Engineer: The target is bacterial holo-[acyl-carrier-protein] synthase: MEGHRAALGGMMVGVDLIEVKRIKEAVVRFGERFLGRVFTPEERAYCLKKPDPYPSLAARWAAKEAFMKAVGTRWGKGIQWTDIEVTLKDGKPHLVLRGRALEVSRRRQAEVSLSHTRSYAVAVVLVTF

The starting design is a minibinder: MSDEDYTQEDYAEFLRDPSLRERLARLPIKFVAPSRSPESKRRFVENVADQVIEGLRDAGIIK

Predicted structure:
């Protein structure tokens, strides 16, 4: 079982941490296939306009992983990376859920926080009623 | 048919870092249950993220 998941009564928390350079390596190695598979067009537009897009891309990858940990499922079970979208509203991150991700979160709310340094990205997701 | 060669599990495996996962699991993160309000839930996720960053600094992993 994943050590980065915690239950708080009826609430589920997922935490993910990733090294920014790992995301850069994936982009260098796999290119558009990776970017298109993992990130929505809106996430790509936001991140790729930055002088250094990799911390922001890493944070969004971590958010999708943290969500999966919070709901206790794994990739390849009907949830697509792009079913979980990080958007910004008034400078604050929000999760938009679609498809199977929306179905799994039924009757639950998802809150997200993103943080990163130049080298690491952190995401925390809380799924609750 | 080209994109079918890389599953979601394949990308996740490429990005897997067991050493970093272990470090995260060892951080002394304290969870204080939020109230039902949206503001309390947002403070909760922000506080946990802050604790992760502080824990990495305390361990000498980041500056």
């Amino acid at each position: 079982m994943e050590g980065h998941r915690a239950a708080l009564g009826g609430m589920m928390v997922g935490v993910d941490l990733i090294e920014v350079k790992r995301i850069k390596e994936a982009v260098v190695r796999f290119g558009e296939r990776f970017l298109g598979r993992v990130f929505t067009p809106e996430e790509r537009a936001y991140c790729l306009k930055k002088p250094d897009p990799y911390p922001s891309l890493a944070a969004r990858w971590a958010a999708k992983e943290a969500f999966m940990k919070a709901v206790g499922t794994r990739w390849g079970k009907g949830i697509q990376w792009t079913d979980i979208e990080v958007t910004l509203k008034d400078g604050k991150p929000h999760l938009v859920l679609r498809g199977r991700a929306l179905e799994v979160s039924r009757r639950r709310q998802a809150e997200v926080s993103l943080s990163h340094t130049r080298s690491y990205a952190v995401a925390v997701v809380l799924v609750t009623f | 048919m080209s994109d079918e060669d890389y599953t979601q599990e394949d990308y996740a495996e490429f990005l897997r870092d067991p050493s970093l996962r272990e470090r995260l699991a060892r951080l002394p993160i304290k969870f204080v249950a939020p109230s039902r309000s949206p503001e309390s839930k947002r403070r909760f996720v922000e506080n946990v993220a802050d604790q992760v960053i502080e824990g990495l600094r305390d361990a000498g992993i980041i500056k």

Analyst: All structures and binding outcomes here are computed predictions, and none comes from a laboratory measurement.

Engineer: Does R16E/L56K make the binder stick better to the target?

Analyst: No, predicted binding gets worse, so the starting sequence remains the working design. Binder loop position 16 hydrogen-bonds to target Arg22 through its backbone with either side chain. In helix 3, Lys56 keeps the leucine's contact with target Leu17 and adds Tyr120. These contacts don't explain the decline, though a charge may be unwelcome beside such nonpolar neighbours.

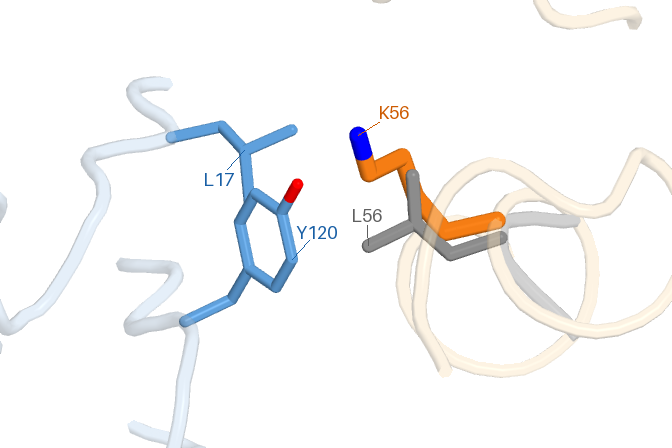
L56K near target Leu17 and Tyr120, with the old side chain gray, the new one orange and target residues blue. Each close-up shows one of several predicted models, with close polar atoms joined by dashes; the text follows the consensus of the predictions, so the two can differ.

Engineer: Does D3E/L24I leave binding unchanged?

Analyst: No, modelled binding falls sharply. Binder Leu24, in helix 2, lies against target His4, Val15, Asp16 and Leu17, whereas isoleucine reaches only Leu17. Branching close to the backbone may be the wrong shape here, and packing also thins elsewhere. Binder Asp3 only grazed target Arg33, and Glu3 finds no lasting partner.

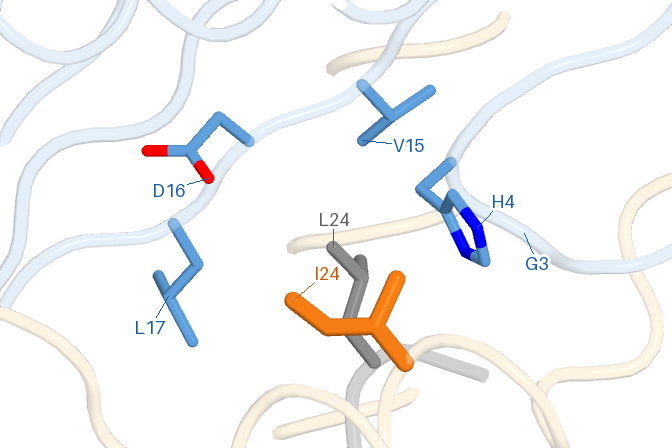
L24I beside target His4, Val15, Asp16 and Leu17.

Engineer: Would E9W/A25L help or hurt the interaction?

Analyst: It is predicted to hurt badly, leaving no reliable placement for the binder. Its Glu9, in helix 1, skimmed target Trp75 and Gly76, while its Ala25, in helix 2, skimmed Gly3 and His4. Either larger replacement might crowd the target, but there are no trustworthy new contacts to check.

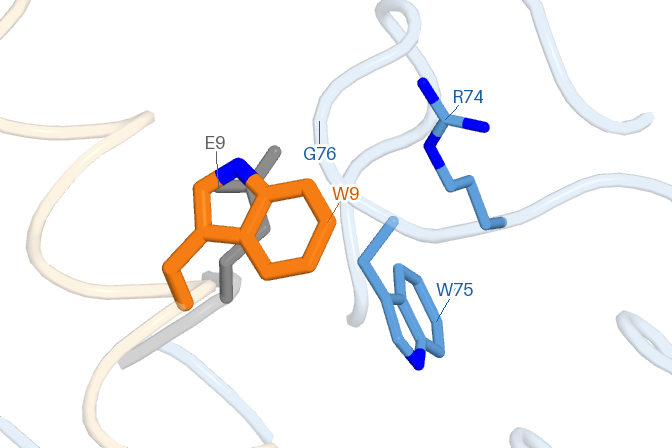
E9W near target Arg74, Trp75 and Gly76.

Engineer: Is binding preserved in the A49W/L56G mutant?

Analyst: No, it is expected to be greatly reduced, and the bound arrangement becomes uncertain. Binder Ala49, in helix 3, sits just off target strand residues Ser113, Ser115, Val122 and Val124, where tryptophan may not fit. Glycine at 56 removes the side chain that met target Leu17 and could also loosen the helix.

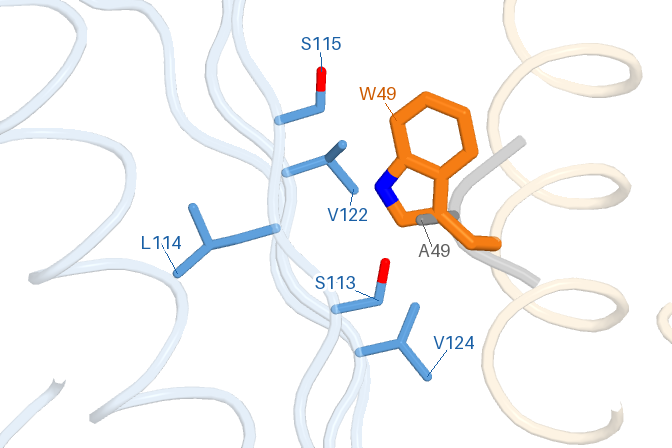
A49W facing target Ser113, Ser115, Val122 and Val124.

Engineer: Any binding benefit from E46S/A49E?

Analyst: None, it is a predicted liability. Binder Ser46, like the glutamate it replaces, hardly reaches target Ser113. Glu49 makes new hydrogen bonds to target Ser113 and Ser115, but binder Arg42 loses its salt bridge to target Glu111, and binder Leu24 slips off target Leu17. The new bonds may not repay the cost of fitting a larger, charged group where alanine was.

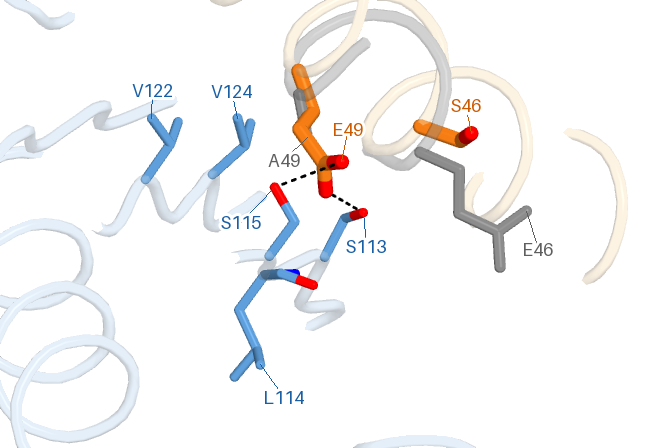
A49E and E46S near target Ser113, Ser115 and Val122.

Engineer: Does E9Q/L20F lose or gain affinity relative to the working design?

Analyst: It loses predicted affinity. Binder Leu20, in helix 2, nestles against target Leu17, Ile18 and Tyr120. Phenylalanine trades Ile18 for Glu19, plausibly a poorer neighbour for a nonpolar ring. Binder Gln9 also gives up the glutamate's faint touch on target Trp75 and Gly76, so the cause could be shared.

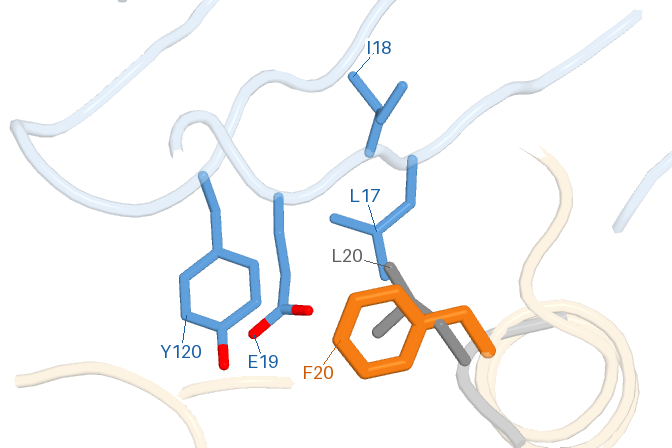
L20F among target Leu17, Ile18, Glu19 and Tyr120.

Engineer: Does Y11L/V48M tighten binding?

Analyst: No, the prediction is weaker binding. In binder helix 1, Tyr11 rests on target Phe30, Phe34 and Arg37. Leucine keeps the phenylalanines but exchanges Arg37 for Trp81, and nearby binder Gln8 rearranges its hydrogen bonds. In helix 3, Met48 adds target Val13 and Val15 to the valine's contact with Val124. Losing the aromatic ring may outweigh that extra reach.

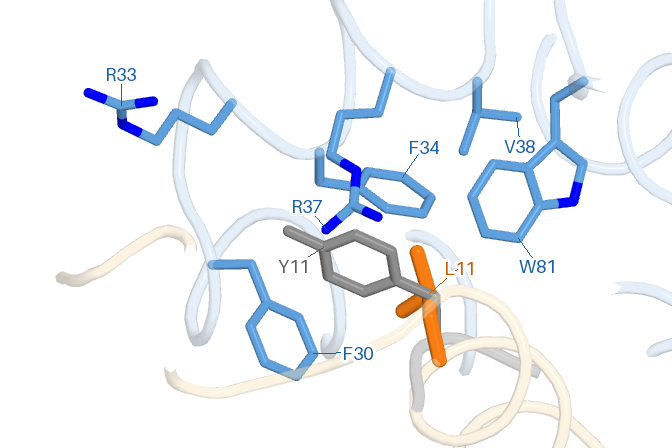
Y11L beside target Phe30, Phe34, Arg37 and Trp81.

Engineer: Does binding stay the same with F31L/E46P?

Analyst: No, computed binding drops steeply, and no dependable complex emerges. Binder Phe31, in a loop, touched target Ala6, while Glu46 was scarcely in contact. Proline lacks the backbone hydrogen a helix needs, so disruption of binder helix 3 is a reasonable suspicion. The leucine's own effect can't be separated.

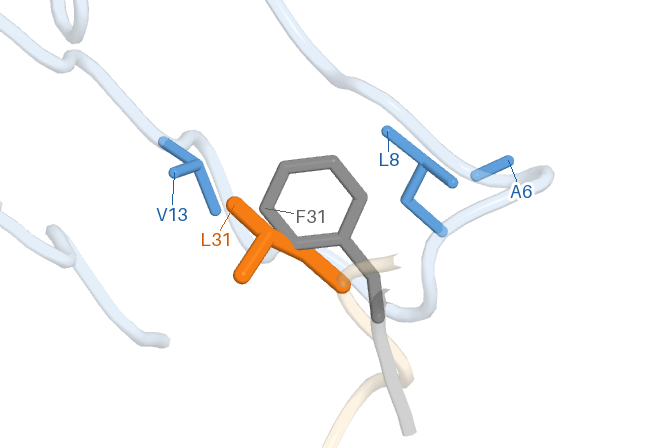
F31L near target Ala6, Leu8 and Val13.

Engineer: Would L15Q/L24F help or hurt?

Analyst: It is expected to hurt severely, with the binder's position left unresolved. Its Leu15, in helix 1, fills a largely hydrophobic site formed by target Ile18, Arg22, Ile23, Phe34 and Trp61, probably a poor home for a polar amide. Phenylalanine at binder position 24 may also fit badly where leucine met target Val15 and Leu17.

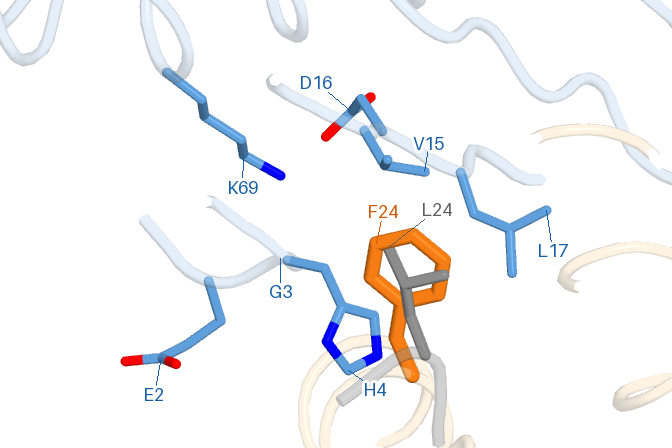
L24F near target His4, Val15, Asp16 and Leu17.

Engineer: Does Y6M/F31M preserve binding?

Analyst: Predicted binding is preserved and improved, and this mutant becomes the working design. Binder Met6, in the opening loop, leans on target Phe30 as tyrosine did, and binder Asp3 now joins it. Met31 contacts target Leu8 and Val13, where phenylalanine touched Ala6. A flexible nonpolar chain may settle better onto those strand residues, although neither swap appears alone.

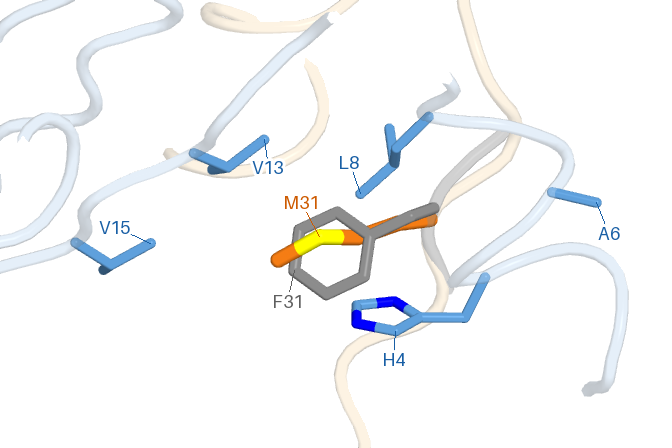
F31M beside target Ala6, Leu8 and Val13.

Engineer: Is there any benefit from Q8D/V48I?

Analyst: No benefit or harm is predicted, so neither swap is adopted. Binder Gln8, in helix 1, touched target Arg37, Gln80 and Trp81 and hydrogen-bonded to the backbone of Ile79 and Trp81. Aspartate instead forms a salt bridge with Arg37 and still bonds to Trp81, perhaps an even trade. Binder Ile48 meets target Val124 just as valine did.

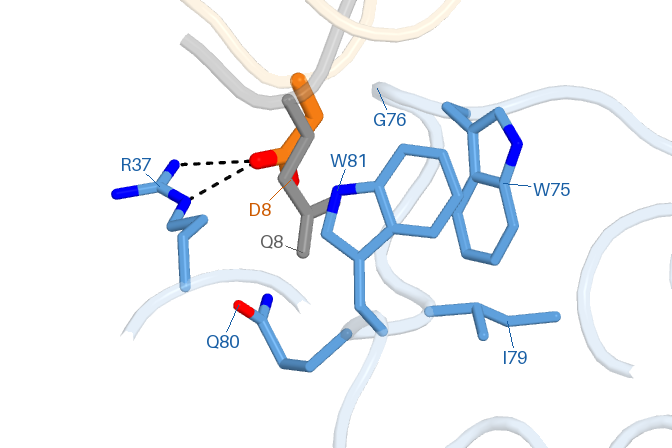
Q8D near target Arg37, Ile79, Gln80 and Trp81.

Engineer: Does Q8R/Y11N gain or lose affinity?

Analyst: It loses a great deal of predicted affinity. Binder Arg8 and Asn11 only brush target Arg37. The glutamine's hydrogen bonds disappear, along with the tyrosine's packing against target Phe30, Phe34 and Trp81. A positive charge near Arg37 and a small polar group facing aromatic rings both look like mismatches.

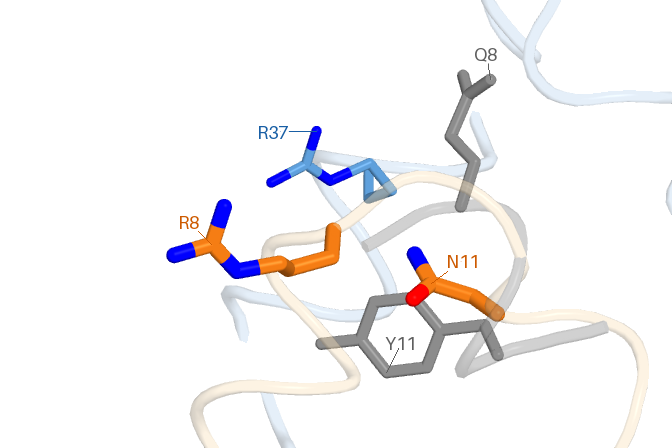
Q8R and Y11N near target Arg37, with the old binder laid onto the new pose.

Engineer: Does F44T/E46D make the binder hold on better?

Analyst: No, modelled binding is much worse. Binder Phe44, in helix 3, covers target Leu8, Val13 and Leu126, and threonine keeps no steady hold on them. Binder Asp46 gains a hydrogen bond to target Ser113, while binder Lys41 loses one to target Thr128. Uncovering that hydrophobic patch seems the likeliest cause.

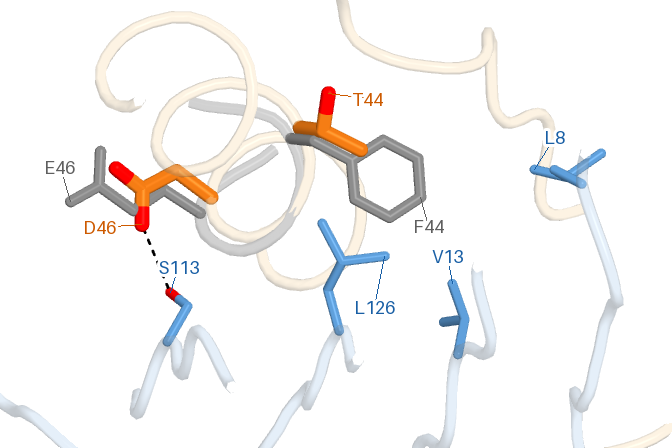
F44T and E46D with target Leu8, Val13, Ser113 and Leu126.

Engineer: Does L20Y/E46Q leave binding where it was?

Analyst: No, it goes down in the prediction. Binder Tyr20 hydrogen-bonds to target Glu19 and keeps Ile18 and Tyr120, but loses Leu17. Binder Gln46 stays marginal beside target Ser113. Both aromatic replacements at position 20 reach Glu19 and give up an aliphatic neighbour, which suggests leucine fits better.

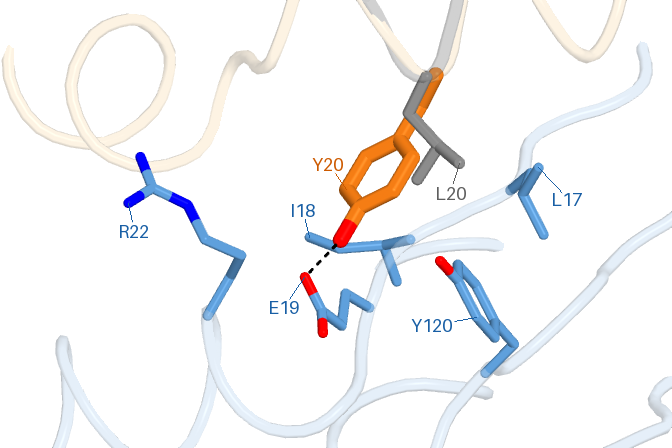
L20Y beside target Leu17, Ile18, Glu19 and Tyr120.

Engineer: Would V45L/V48L help or hurt the interaction?

Analyst: It is predicted to hurt. Binder Val45 sits on target Glu111, Val112, Ser113, Val124 and Leu126, and leucine trades Ser113 for Val125. Binder Leu48 adds target Val15, but binder Phe44 comes off target Leu126. The longer side chains may disturb how helix 3 lies across the strands.

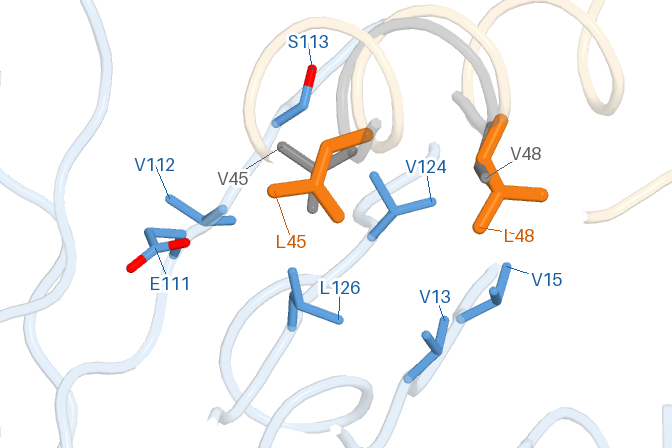
V45L and V48L against target Val15, Glu111, Ser113, Val124 and Leu126.

Engineer: Is binding maintained with D3W/V52L?

Analyst: No, computed binding is reduced. Binder Trp3 loses the aspartate's contact with target Phe30 and finds no stable substitute. In helix 3, Leu52 keeps the valine's contact with target Val122 and adds Val15. Other contacts appear too, including a salt bridge from binder Glu46 to target Lys92, so the contacts give no clear explanation.

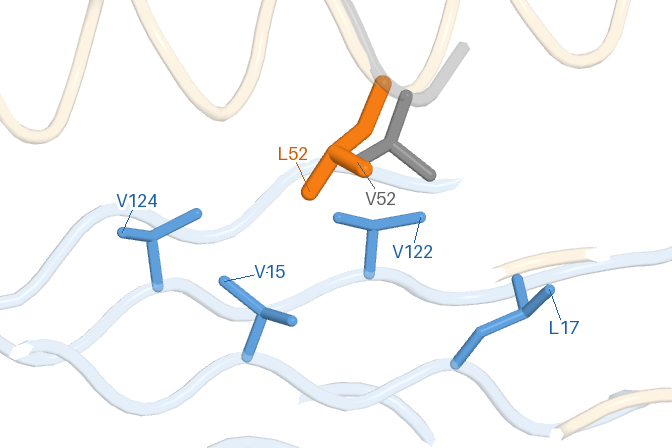
V52L near target Val15, Leu17, Val122 and Val124.

Engineer: Any binding benefit from Q8D/R21Q?

Analyst: Yes, a predicted benefit, making this the new working design. Binder Asp8 again replaces the glutamine's bonds to the target backbone with a salt bridge to Arg37 and a bond to Trp81. In helix 2, binder Arg21 sat near the like charge of target Lys69. Neutral Gln21 hydrogen-bonds to that lysine, and to target His4, Asp16 and the Leu17 backbone. Since Q8D made no net difference alongside V48I, relief of this repulsion is an appealing explanation, though R21Q is never isolated.

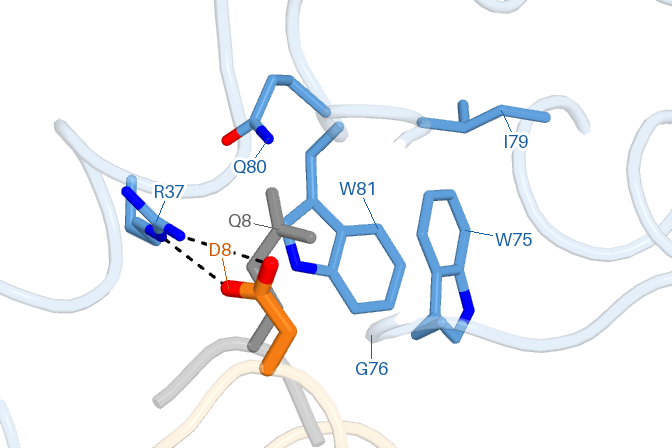
Q8D beside target Arg37, Ile79, Gln80 and Trp81.

Engineer: Does E4Q/E46K lose or gain affinity?

Analyst: Neither, by the prediction, so the working design stands. Binder Glu4, in the opening loop, rested on target Arg33, which glutamine only grazes. Binder Lys46 loses the glutamate's salt bridge to target Lys92, and binder Gln21 lets go of target His4. These contacts appear to contribute little.

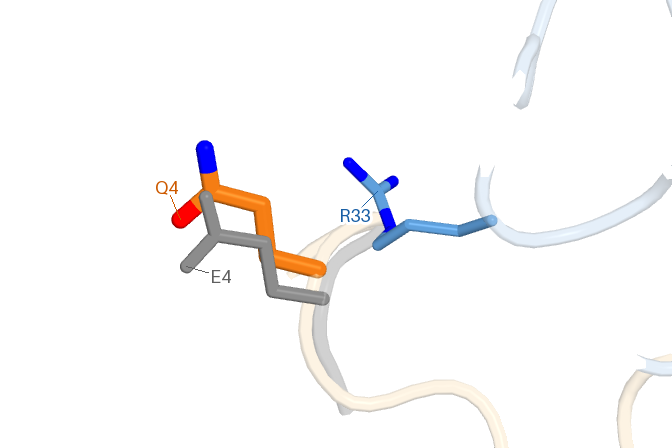
E4Q near target Arg33.

Engineer: Which design comes out best overall?

Analyst: The one carrying Y6M/Q8D/R21Q/F31M, which has a confidently modelled interface and better predicted binding than the start: MSDEDMTDEDYAEFLRDPSLQERLARLPIKMVAPSRSPESKRRFVENVADQVIEGLRDAGIIK

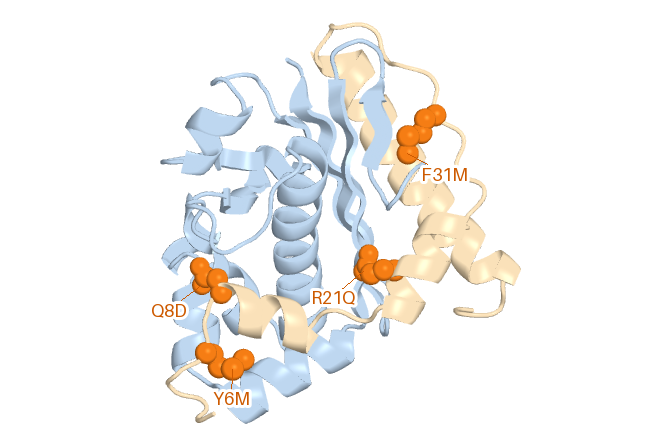
The whole final complex, with the target pale blue, the binder pale orange and side chains that differ from the start as orange spheres.

Engineer: What does this target want from a binder?

Analyst: The predictions favor well-fitted hydrophobic packing, though paired swaps make each position's role an inference. In binder helix 1, they favor aromatic Tyr11 against target Phe30 and Phe34, and nonpolar Leu15 by Ile23 and Trp61. In helix 2, leucines at 20 and 24 suit the stretch around target Leu17. Helix 3 does best with a large hydrophobe, Phe44, on target Leu8, Val13 and Leu126, compact residues at 45, 48, 49 and 52, and leucine at 56. Flexible Met31 also suits the target's Leu8 and Val13.

Among polar binder positions, they favor neutral, hydrogen-bonding Gln21 near target Lys69, and accept aspartate or glutamine at 8 near target Arg37. They argue against positive charges beside those two target residues, polar replacements for the hydrophobic anchors, rings at 20 or 24, and proline, glycine or added bulk in helix 3. An extra contact alone is no sign of better predicted binding.